The target is a ribosome hibernation-promoting factor of the HPF/YfiA family, from Betaproteobacteria.

Target sequence: MMQLDIQTNGFSITEGIRHYTTQRMQFALDRNDGQIIHARVSLADINGPRGGIDKRCQINLALVGQNNIVIEDTEADLYVAIDRASGRCERTLVRRLERLRQHSHDSATIKLADEE

Starting nanobody, numbered sequentially along the chain: EVQLVESGGGLVQAGDSLRLSCTASGRSISHLHVAWFRQAPGKEREFVSVIRAPRGTTDYADSVRGRFSISADSAKNTVYLQMNSLKPEDTAVYYCAVLRRYVDDLDEIREEVKHWGQGTQVTVSS

Co-folded model of the target and the binder:
């Protein structure tokens, strides 16, 4: 279970938003949660009551032995912002972990990779 | 971990209707974007339809628009594909898929599949 902190700026979080955010973060990151020290999700309504493309989701992952991953997405719909940010976060994390596996394999004294 | 099981495939005649089911386990479909793909013999998997969380917005490939309808039942954790006015060209293995993230560009959807089901055969005879 990764440690997940959800913060809002400019509005009160609802149970619906909290639950959706939690589920999307777990869906995106649970396979790799051993690599994550904590995750912070910051949700903001940038333009306030006028609407527009103004809902921001920023995700900061603190990783074991690596620099943080920071992803930001801004959309007209907060749920879309959460969803897209969490998915990009997963892709970024997976690509970073794959590069680390390649470097360790290329250093070549360790046969850690599974045959399949 | 999400697992997907398709059902409802079979042999039908042109003009008939058929409803496919995709039952998910491990996570609620109310937080997932679920798509149907199909693969005819000798062809690549192609996008058919998608339903997106949380509001249930839908989209369709042009070849099935107006004939196919995608829907969800959260209580049964199941996504349905209602296929009407079936044609021999609809013959394929149909796959349920869960997407990694929200995708509005249909050309990108296959690249964003995180989990595939096992598939169910649909055969439409003349």
């Amino acid at each position: 279970m990764m440690q997940l902190d959800i913060q809002t700026n400019g509005f009160s979080i609802t149970e619906g938003i909290r639950h959706y955010t939690t589920q999307r973060m777990q869906f995106a990151l649970d396979r790799n949660d051993g690599q994550i020290i904590h995750a912070r999700v910051s949700l903001a309504d940038i333009n306030g009551p006028r609407g527009g493309i103004d809902k921001r989701c920023q995700i900061n992952l603190a990783l074991v032995g690596q620099n943080n991953i920071v992803i930001e997405d801004t959309e007209a719909d907060l749920y879309v912002a959460i969803d897209r940010a969490s998915g990009r976060c997963e892709r970024t994390l997976v690509r970073r972990l794959e590069r680390l596996r390649q470097h360790s394999h290329d250093s070549a004294t360790i046969k850690l990779a599974d045959e399949e | 971990e999400v697992q997907l099981v398709e059902s409802g495939g079979g042999l039908v005649q042109a003009g008939d209707s058929l409803r496919l089911s995709c039952t998910a386990s491990g996570r609620s479909i109310s937080h997932l974007h679920v798509a149907w793909f199909r693969q005819a013999p000798g062809k690549e998997r192609e996008f058919v339809s998608v339903i997106r969380a949380p509001r249930g917005t839908t989209d369709y490939a042009d070849s099935v628009r107006g004939r196919f309808s995608i829907s969800a039942d959260s209580a049964k954790n199941t996504v349905y594909l209602q296929m009407n006015s079936l044609k021999p060209e609809d013959t394929a293995v149909y796959y349920c898929a869960v997407l990694r993230r929200y995708v509005d560009d249909l050309d990108e959807i296959r690249e964003e599949v995180k989990h595939w089901g096992q598939g169910t055969q649909v055969t439409v005879s003349s």

All structures and binding effects described here are computed predictions, and none has been measured.

The first step is His31→Phe in the binder's CDR1. The histidine lies against the target's His19, Tyr20 and Gln23, and its backbone hydrogen-bonds to target Arg24. The substitution ranks better and becomes part of the baseline, the design on which each new step is built. Phenylalanine keeps the same contacts, so the gain may come from a larger, less polar ring fitting this helical surface more snugly.

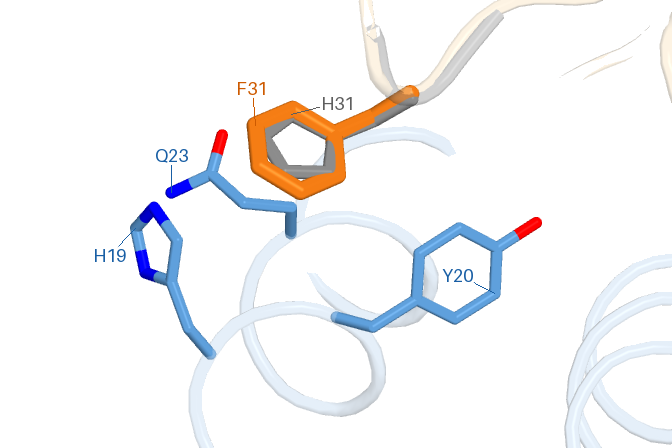
His31→Phe, with the old side chain in gray, the new one in orange, and target His19, Tyr20 and Gln23 in blue. Dashes in these pictures mark polar contacts in a single prediction; the description keeps to bonds found in a majority of the models.

His33→Asp changes a CDR1 residue that rests against target Asp83 and hydrogen-bonds to it. The calculation disfavors the change, and His33 stays. Both contacts give way to a close approach between two carboxylates, which probably repel. A new hydrogen bond from binder Arg27 to target Gln26 does not make up the difference.

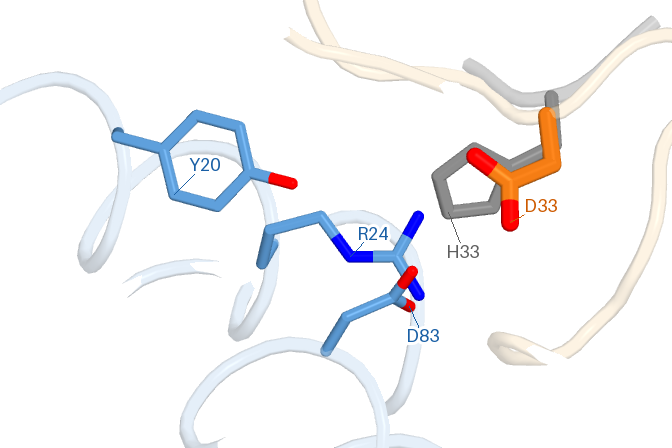
His33→Asp, with target Tyr20, Arg24 and Asp83.

In CDR3, Arg100→Asn replaces a residue that forms a salt bridge with target Glu90 but also sits near the positive charge of target Arg91. This design ranks worse than the baseline. Asparagine keeps only the backbone hydrogen bond to target Arg24. Reaching and pairing with Glu90 appears to be worth more than relief from the neighboring like charge.

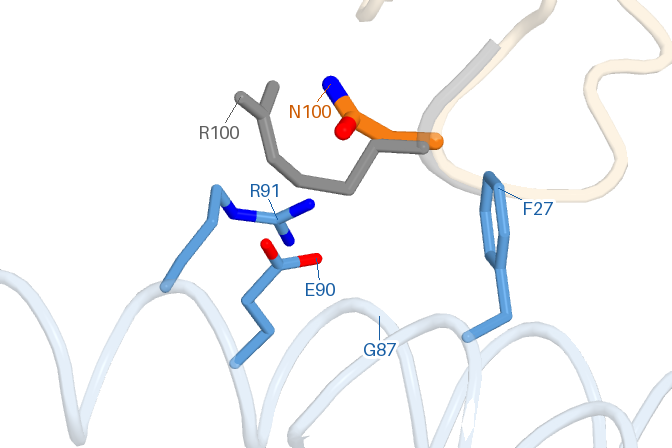
Arg100→Asn, with target Phe27, Gly87, Glu90 and Arg91.

Ser30→Phe enlarges a CDR1 residue that only grazes target Tyr20. The ranking is essentially unchanged, and serine is retained. The phenylalanine makes no more contact than the serine does, which suggests that added hydrophobic surface has nothing to bury itself against here.

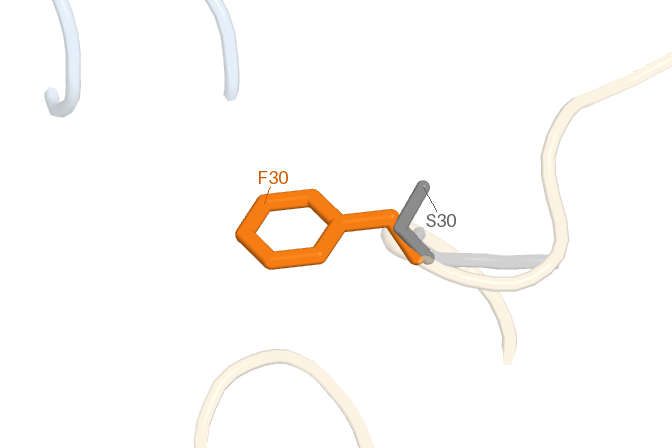
Ser30→Phe, with no target residue close enough to be drawn.

Lys114→Ser alters a CDR3 residue that lies along target Phe27 and Glu90, hydrogen-bonding to the backbone of the former and forming a salt bridge with the latter. The result ranks far worse. Serine is left with a glancing contact to Phe27, and binder Val2 loses its hold on that residue while binder His115 gains one. Lysine probably suits the site because its long hydrocarbon stem provides packing while carrying a charged amine to polar partners.

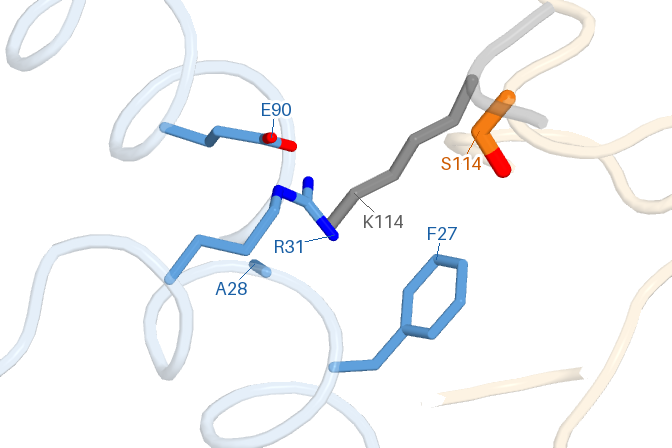
Lys114→Ser, with target Phe27, Ala28, Arg31 and Glu90.

In CDR2, Pro54→Ser replaces a proline nestled against target Tyr20 and Tyr79. It is disfavored by the calculation. Serine still touches both tyrosines, and binder Arg27 gains a hydrogen bond to the backbone of target Gln26, so the contacts do not explain the drop. Proline may offer the aromatic rings a better nonpolar surface, or help hold the loop in shape.

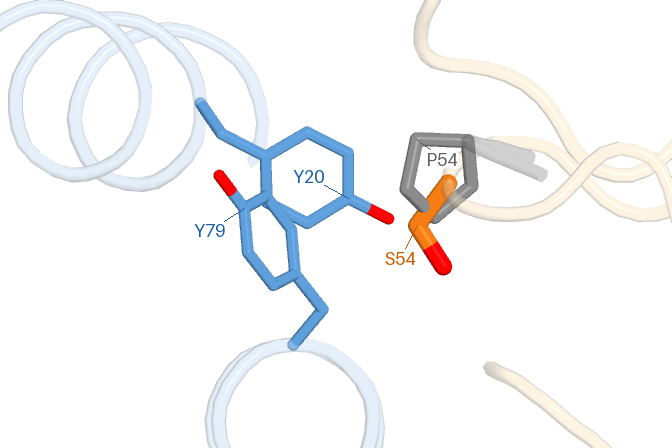
Pro54→Ser, with target Tyr20 and Tyr79.

Tyr102→Phe removes the hydroxyl from a CDR3 residue that contacts target Val80, Asp83 and Arg84, with a backbone hydrogen bond to Asp83. The two designs rank about equally, and the baseline keeps tyrosine. Phenylalanine loses the Arg84 contact but preserves the rest, so the hydroxyl seems to contribute little.

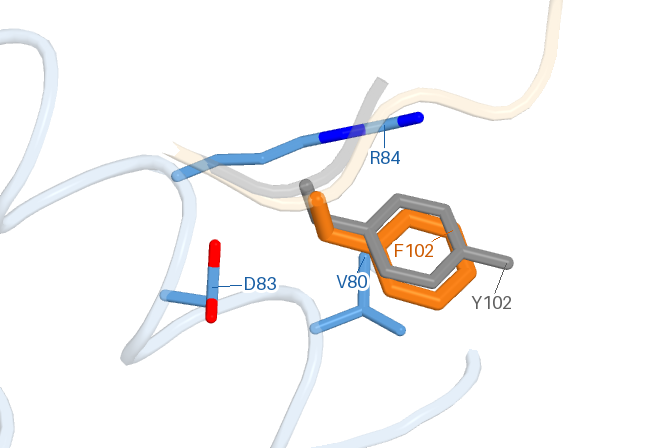
Tyr102→Phe, with target Val80, Asp83 and Arg84.

Arg101→Gly removes a CDR3 side chain whose positive charge lies close to target Arg84. This design ranks far better, and Gly101 joins Phe31 in the baseline. Glycine itself hardly touches target Arg24 and Asp83, but contacts appear elsewhere: binder Ala53 meets target Tyr20, binder Arg100 meets target Gly87, and the backbone of binder Glu111 hydrogen-bonds to target Arg91. Removing both bulk and repulsion plausibly lets the loops settle closer to the target.

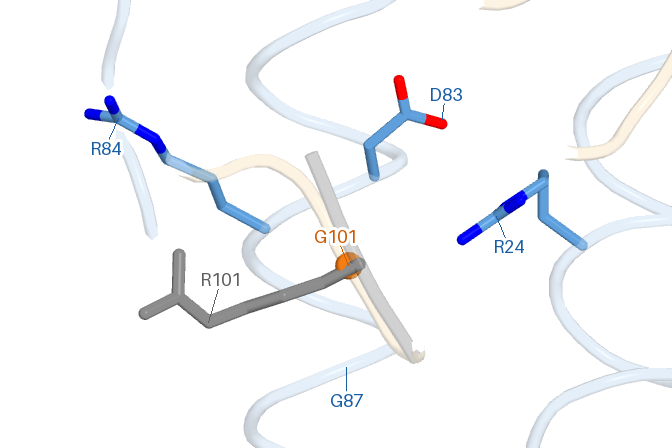
Arg101→Gly, with target Arg24, Asp83, Arg84 and Gly87.

Gly101→His puts a ring where glycine only skims target Arg24 and Asp83. Against the new baseline, it ranks worse. Histidine contacts target Asp83, Arg84 and Gly87, and binder Tyr102 regains a backbone hydrogen bond to Asp83, but binder Ala53 comes away from target Tyr20. Extra local contact may come at the cost of a poorer fit across the interface.

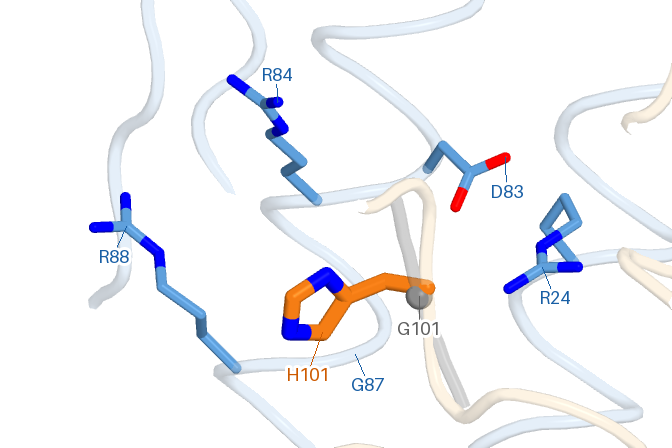
Gly101→His, with target Arg24, Asp83, Arg84, Gly87 and Arg88.

Ala53→Leu enlarges the CDR2 residue that now sits against target Tyr20. The calculation strongly disfavors it. Leucine makes only marginal contact with the tyrosine, and binder Val2, His33 and Pro54 lose their packing against target Phe27, Asp83 and Tyr79, respectively. Such widespread losses suggest that a side chain too large for its space shifts the whole binder.

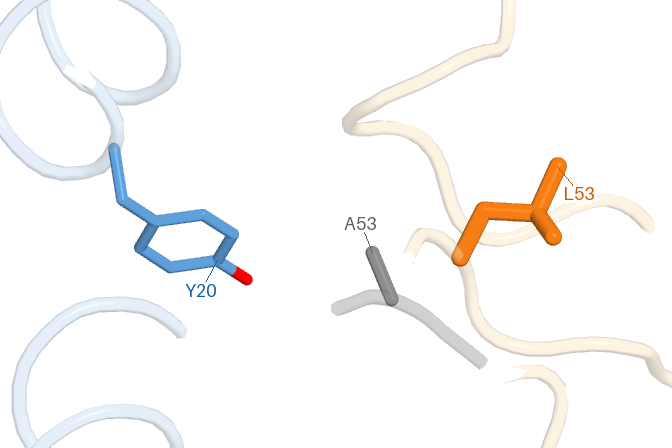
Ala53→Leu, with target Tyr20.

Gly101→Lys places a long, flexible side chain at the position that lightly brushes target Arg24 and Asp83. The design ranks worse, so glycine stays. Lysine lies against target Arg84, and the binder again gains the Tyr102 backbone bond to target Asp83 while losing the Ala53 contact with target Tyr20. Since arginine, histidine and lysine all trail glycine, size or backbone freedom probably matters here, beyond any effect of charge.

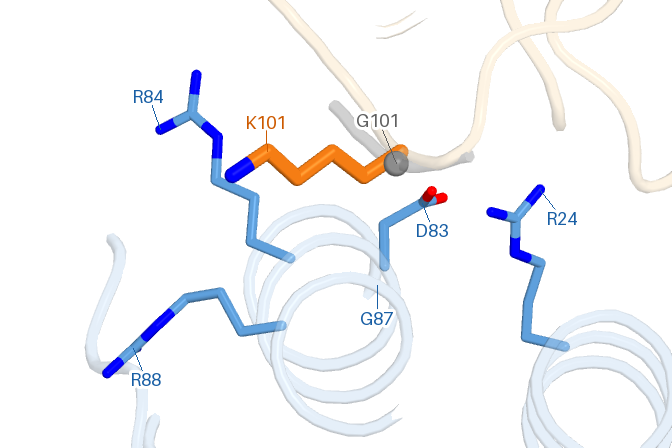
Gly101→Lys, with target Arg24, Asp83, Arg84, Gly87 and Arg88.

Leu99→Gly strips the side chain from a CDR3 residue with only faint contacts to target Arg24 and Phe27. This step is disfavored. Glycine still grazes Phe27 and binder His115 moves against it, but binder Arg100 loses target Gly87 and binder Glu111 loses its bond to target Arg91. The leucine may support the loop conformation that presents other residues to the target.

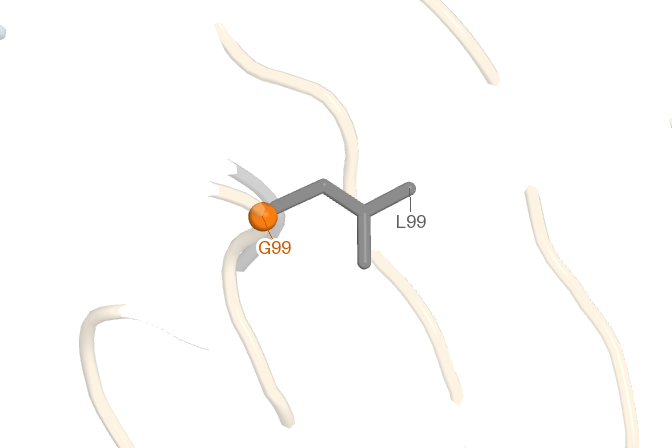
Leu99→Gly, with no target residue near enough to be shown.

His115→Thr changes a CDR3 residue at the fringe of target Phe27. It ranks level with the baseline and is not carried forward. Threonine has no consistent target contact, and the contact between binder Ala53 and target Tyr20 is lost. Position 115 appears peripheral, and losing that Ala53 contact evidently need not lower the ranking by itself.

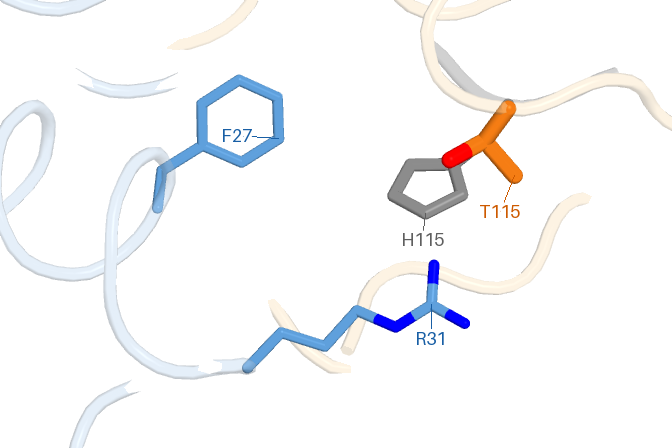
His115→Thr, with target Phe27 and Arg31.

Lys114→Ser is now made on the baseline containing Gly101, where lysine retains its packing, its hydrogen bond to the backbone of target Phe27 and its salt bridge with target Glu90. Once again it ranks worse, though less severely. Serine scarcely reaches target Phe27 and Arg31, and the loss of the lysine's interactions remains the likely cause.

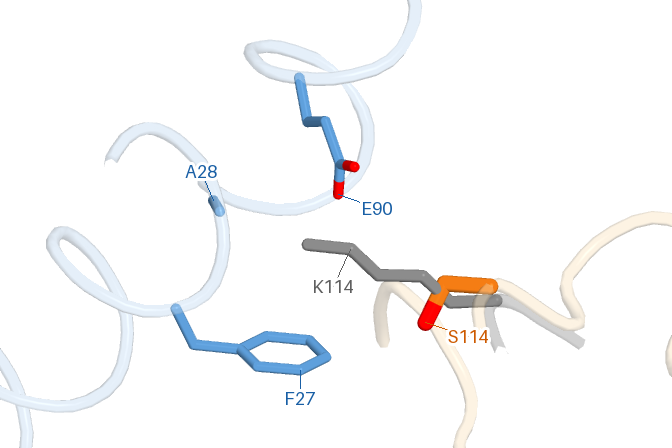
Lys114→Ser, with target Phe27, Ala28 and Glu90.

Tyr102→Ala removes the ring from a residue that, in this baseline, lies against target Val80 and Arg84 and hydrogen-bonds to Arg84 through its backbone. The calculation favors the baseline. Alanine contacts only target Asp83, and the bond from binder Glu111 to target Arg91 disappears. Taken with the earlier tolerance of phenylalanine, this points to the aromatic ring as the useful part of the tyrosine.

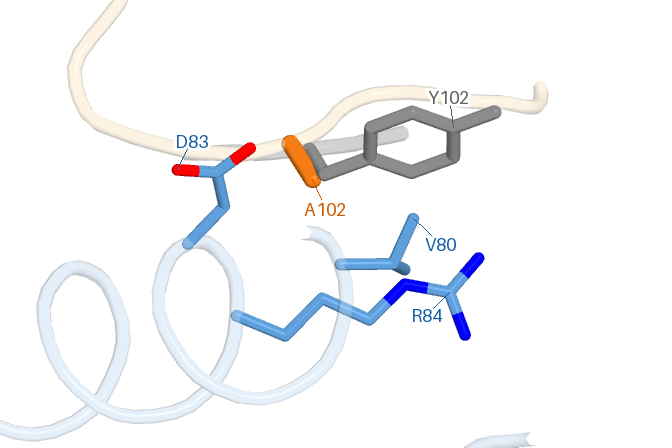
Tyr102→Ala, with target Val80, Asp83 and Arg84.

Val98→Glu replaces a CDR3 valine that sits against target Phe27. The variant ranks far worse. The prediction finds no reliable arrangement for this complex, so new contacts cannot be described. A reasonable inference is that a carboxylate is costly to remove from water and bury beside a nonpolar ring.

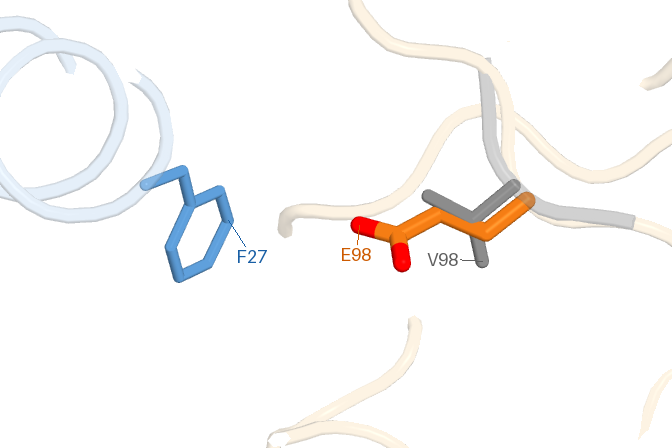
Val98→Glu, with target Phe27.

Glu112→Lys reverses the charge of a CDR3 residue that forms a salt bridge with target Arg91. The reversal is disfavored by the calculation. Lysine puts a positive charge near Arg91, while binder Arg100 loses its packing against target Gly87 and Glu90, and binder Ala53 leaves target Tyr20. Turning attraction into repulsion probably loosens the surrounding fit.

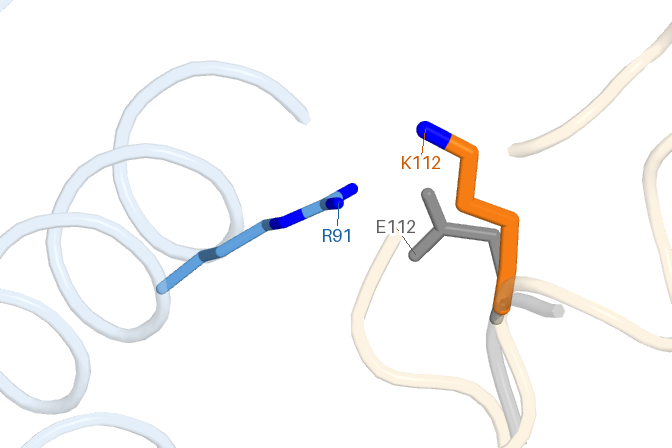
Glu112→Lys, with target Arg91.

In CDR1, Arg27→Tyr replaces a residue that lies across target Gln26 and Phe27 and forms a salt bridge with target Asp30. The ranking hardly moves, and arginine stays. Tyrosine preserves the packing and hydrogen-bonds to Asp30 and the backbone of Gln26, although binder Glu111 loses its bond to target Arg91. The new hydrogen bonds may roughly compensate for the salt bridge.

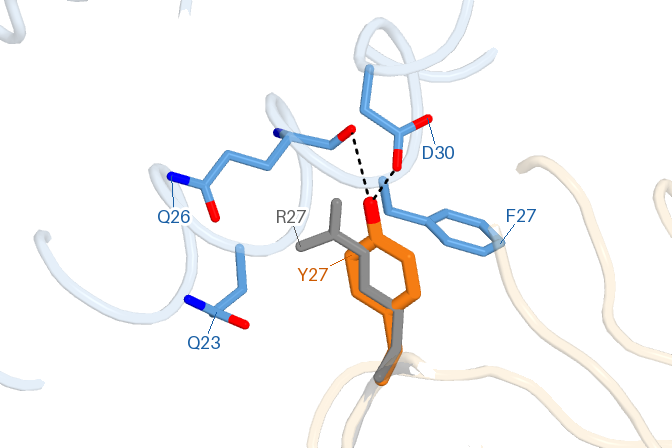
Arg27→Tyr, with target Gln23, Gln26, Phe27 and Asp30.

The best design overall is His31→Phe/Arg101→Gly, which ranks far better than the starting nanobody and has a confidently predicted interface.

Final sequence: EVQLVESGGGLVQAGDSLRLSCTASGRSISFLHVAWFRQAPGKEREFVSVIRAPRGTTDYADSVRGRFSISADSAKNTVYLQMNSLKPEDTAVYYCAVLRGYVDDLDEIREEVKHWGQGTQVTVSS

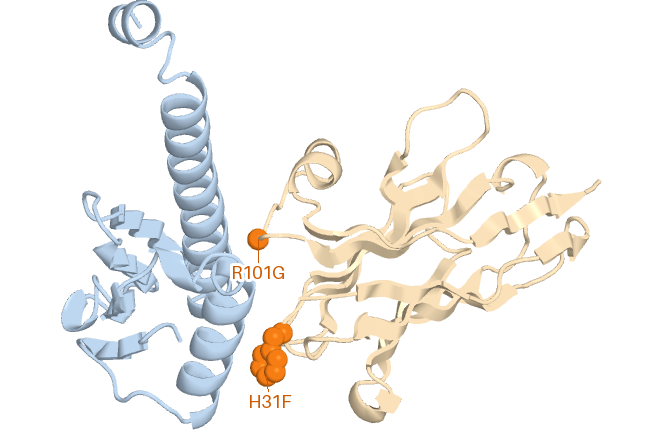
The final complex, with the target in pale blue, the binder in pale orange and the His31→Phe/Arg101→Gly side chains as orange spheres.

The predictions favor a binder that covers the target's aromatic residues with nonpolar surface. Target Phe27 is surrounded by binder Val2, Arg27, Leu32, Val98 and Lys114, while target Tyr20 is met by an aromatic Phe31, a small Ala53 and the ring of Pro54. Binder position 102 needs a ring near target Val80, with tyrosine and phenylalanine ranking alike, and position 27 accepts arginine or tyrosine.

They also favor matched polar partners: long, positive side chains at binder positions 100 and 114 for target Glu90, an acid at 112 for target Arg91, and histidine at 33 for target Asp83. Binder Arg55 and Asp104 form modelled salt bridges with target Asp77 and Arg84, though no step tests them. Within CDR3, glycine is the best residue tried at 101, and Leu99 is worth keeping despite its sparse contacts.

The changes to avoid, according to the predictions, are added bulk at binder positions 53 and 101, acids at 33 and 98, a positive charge at 112, serine at 54, and shortened side chains at 99, 100, 102 and 114.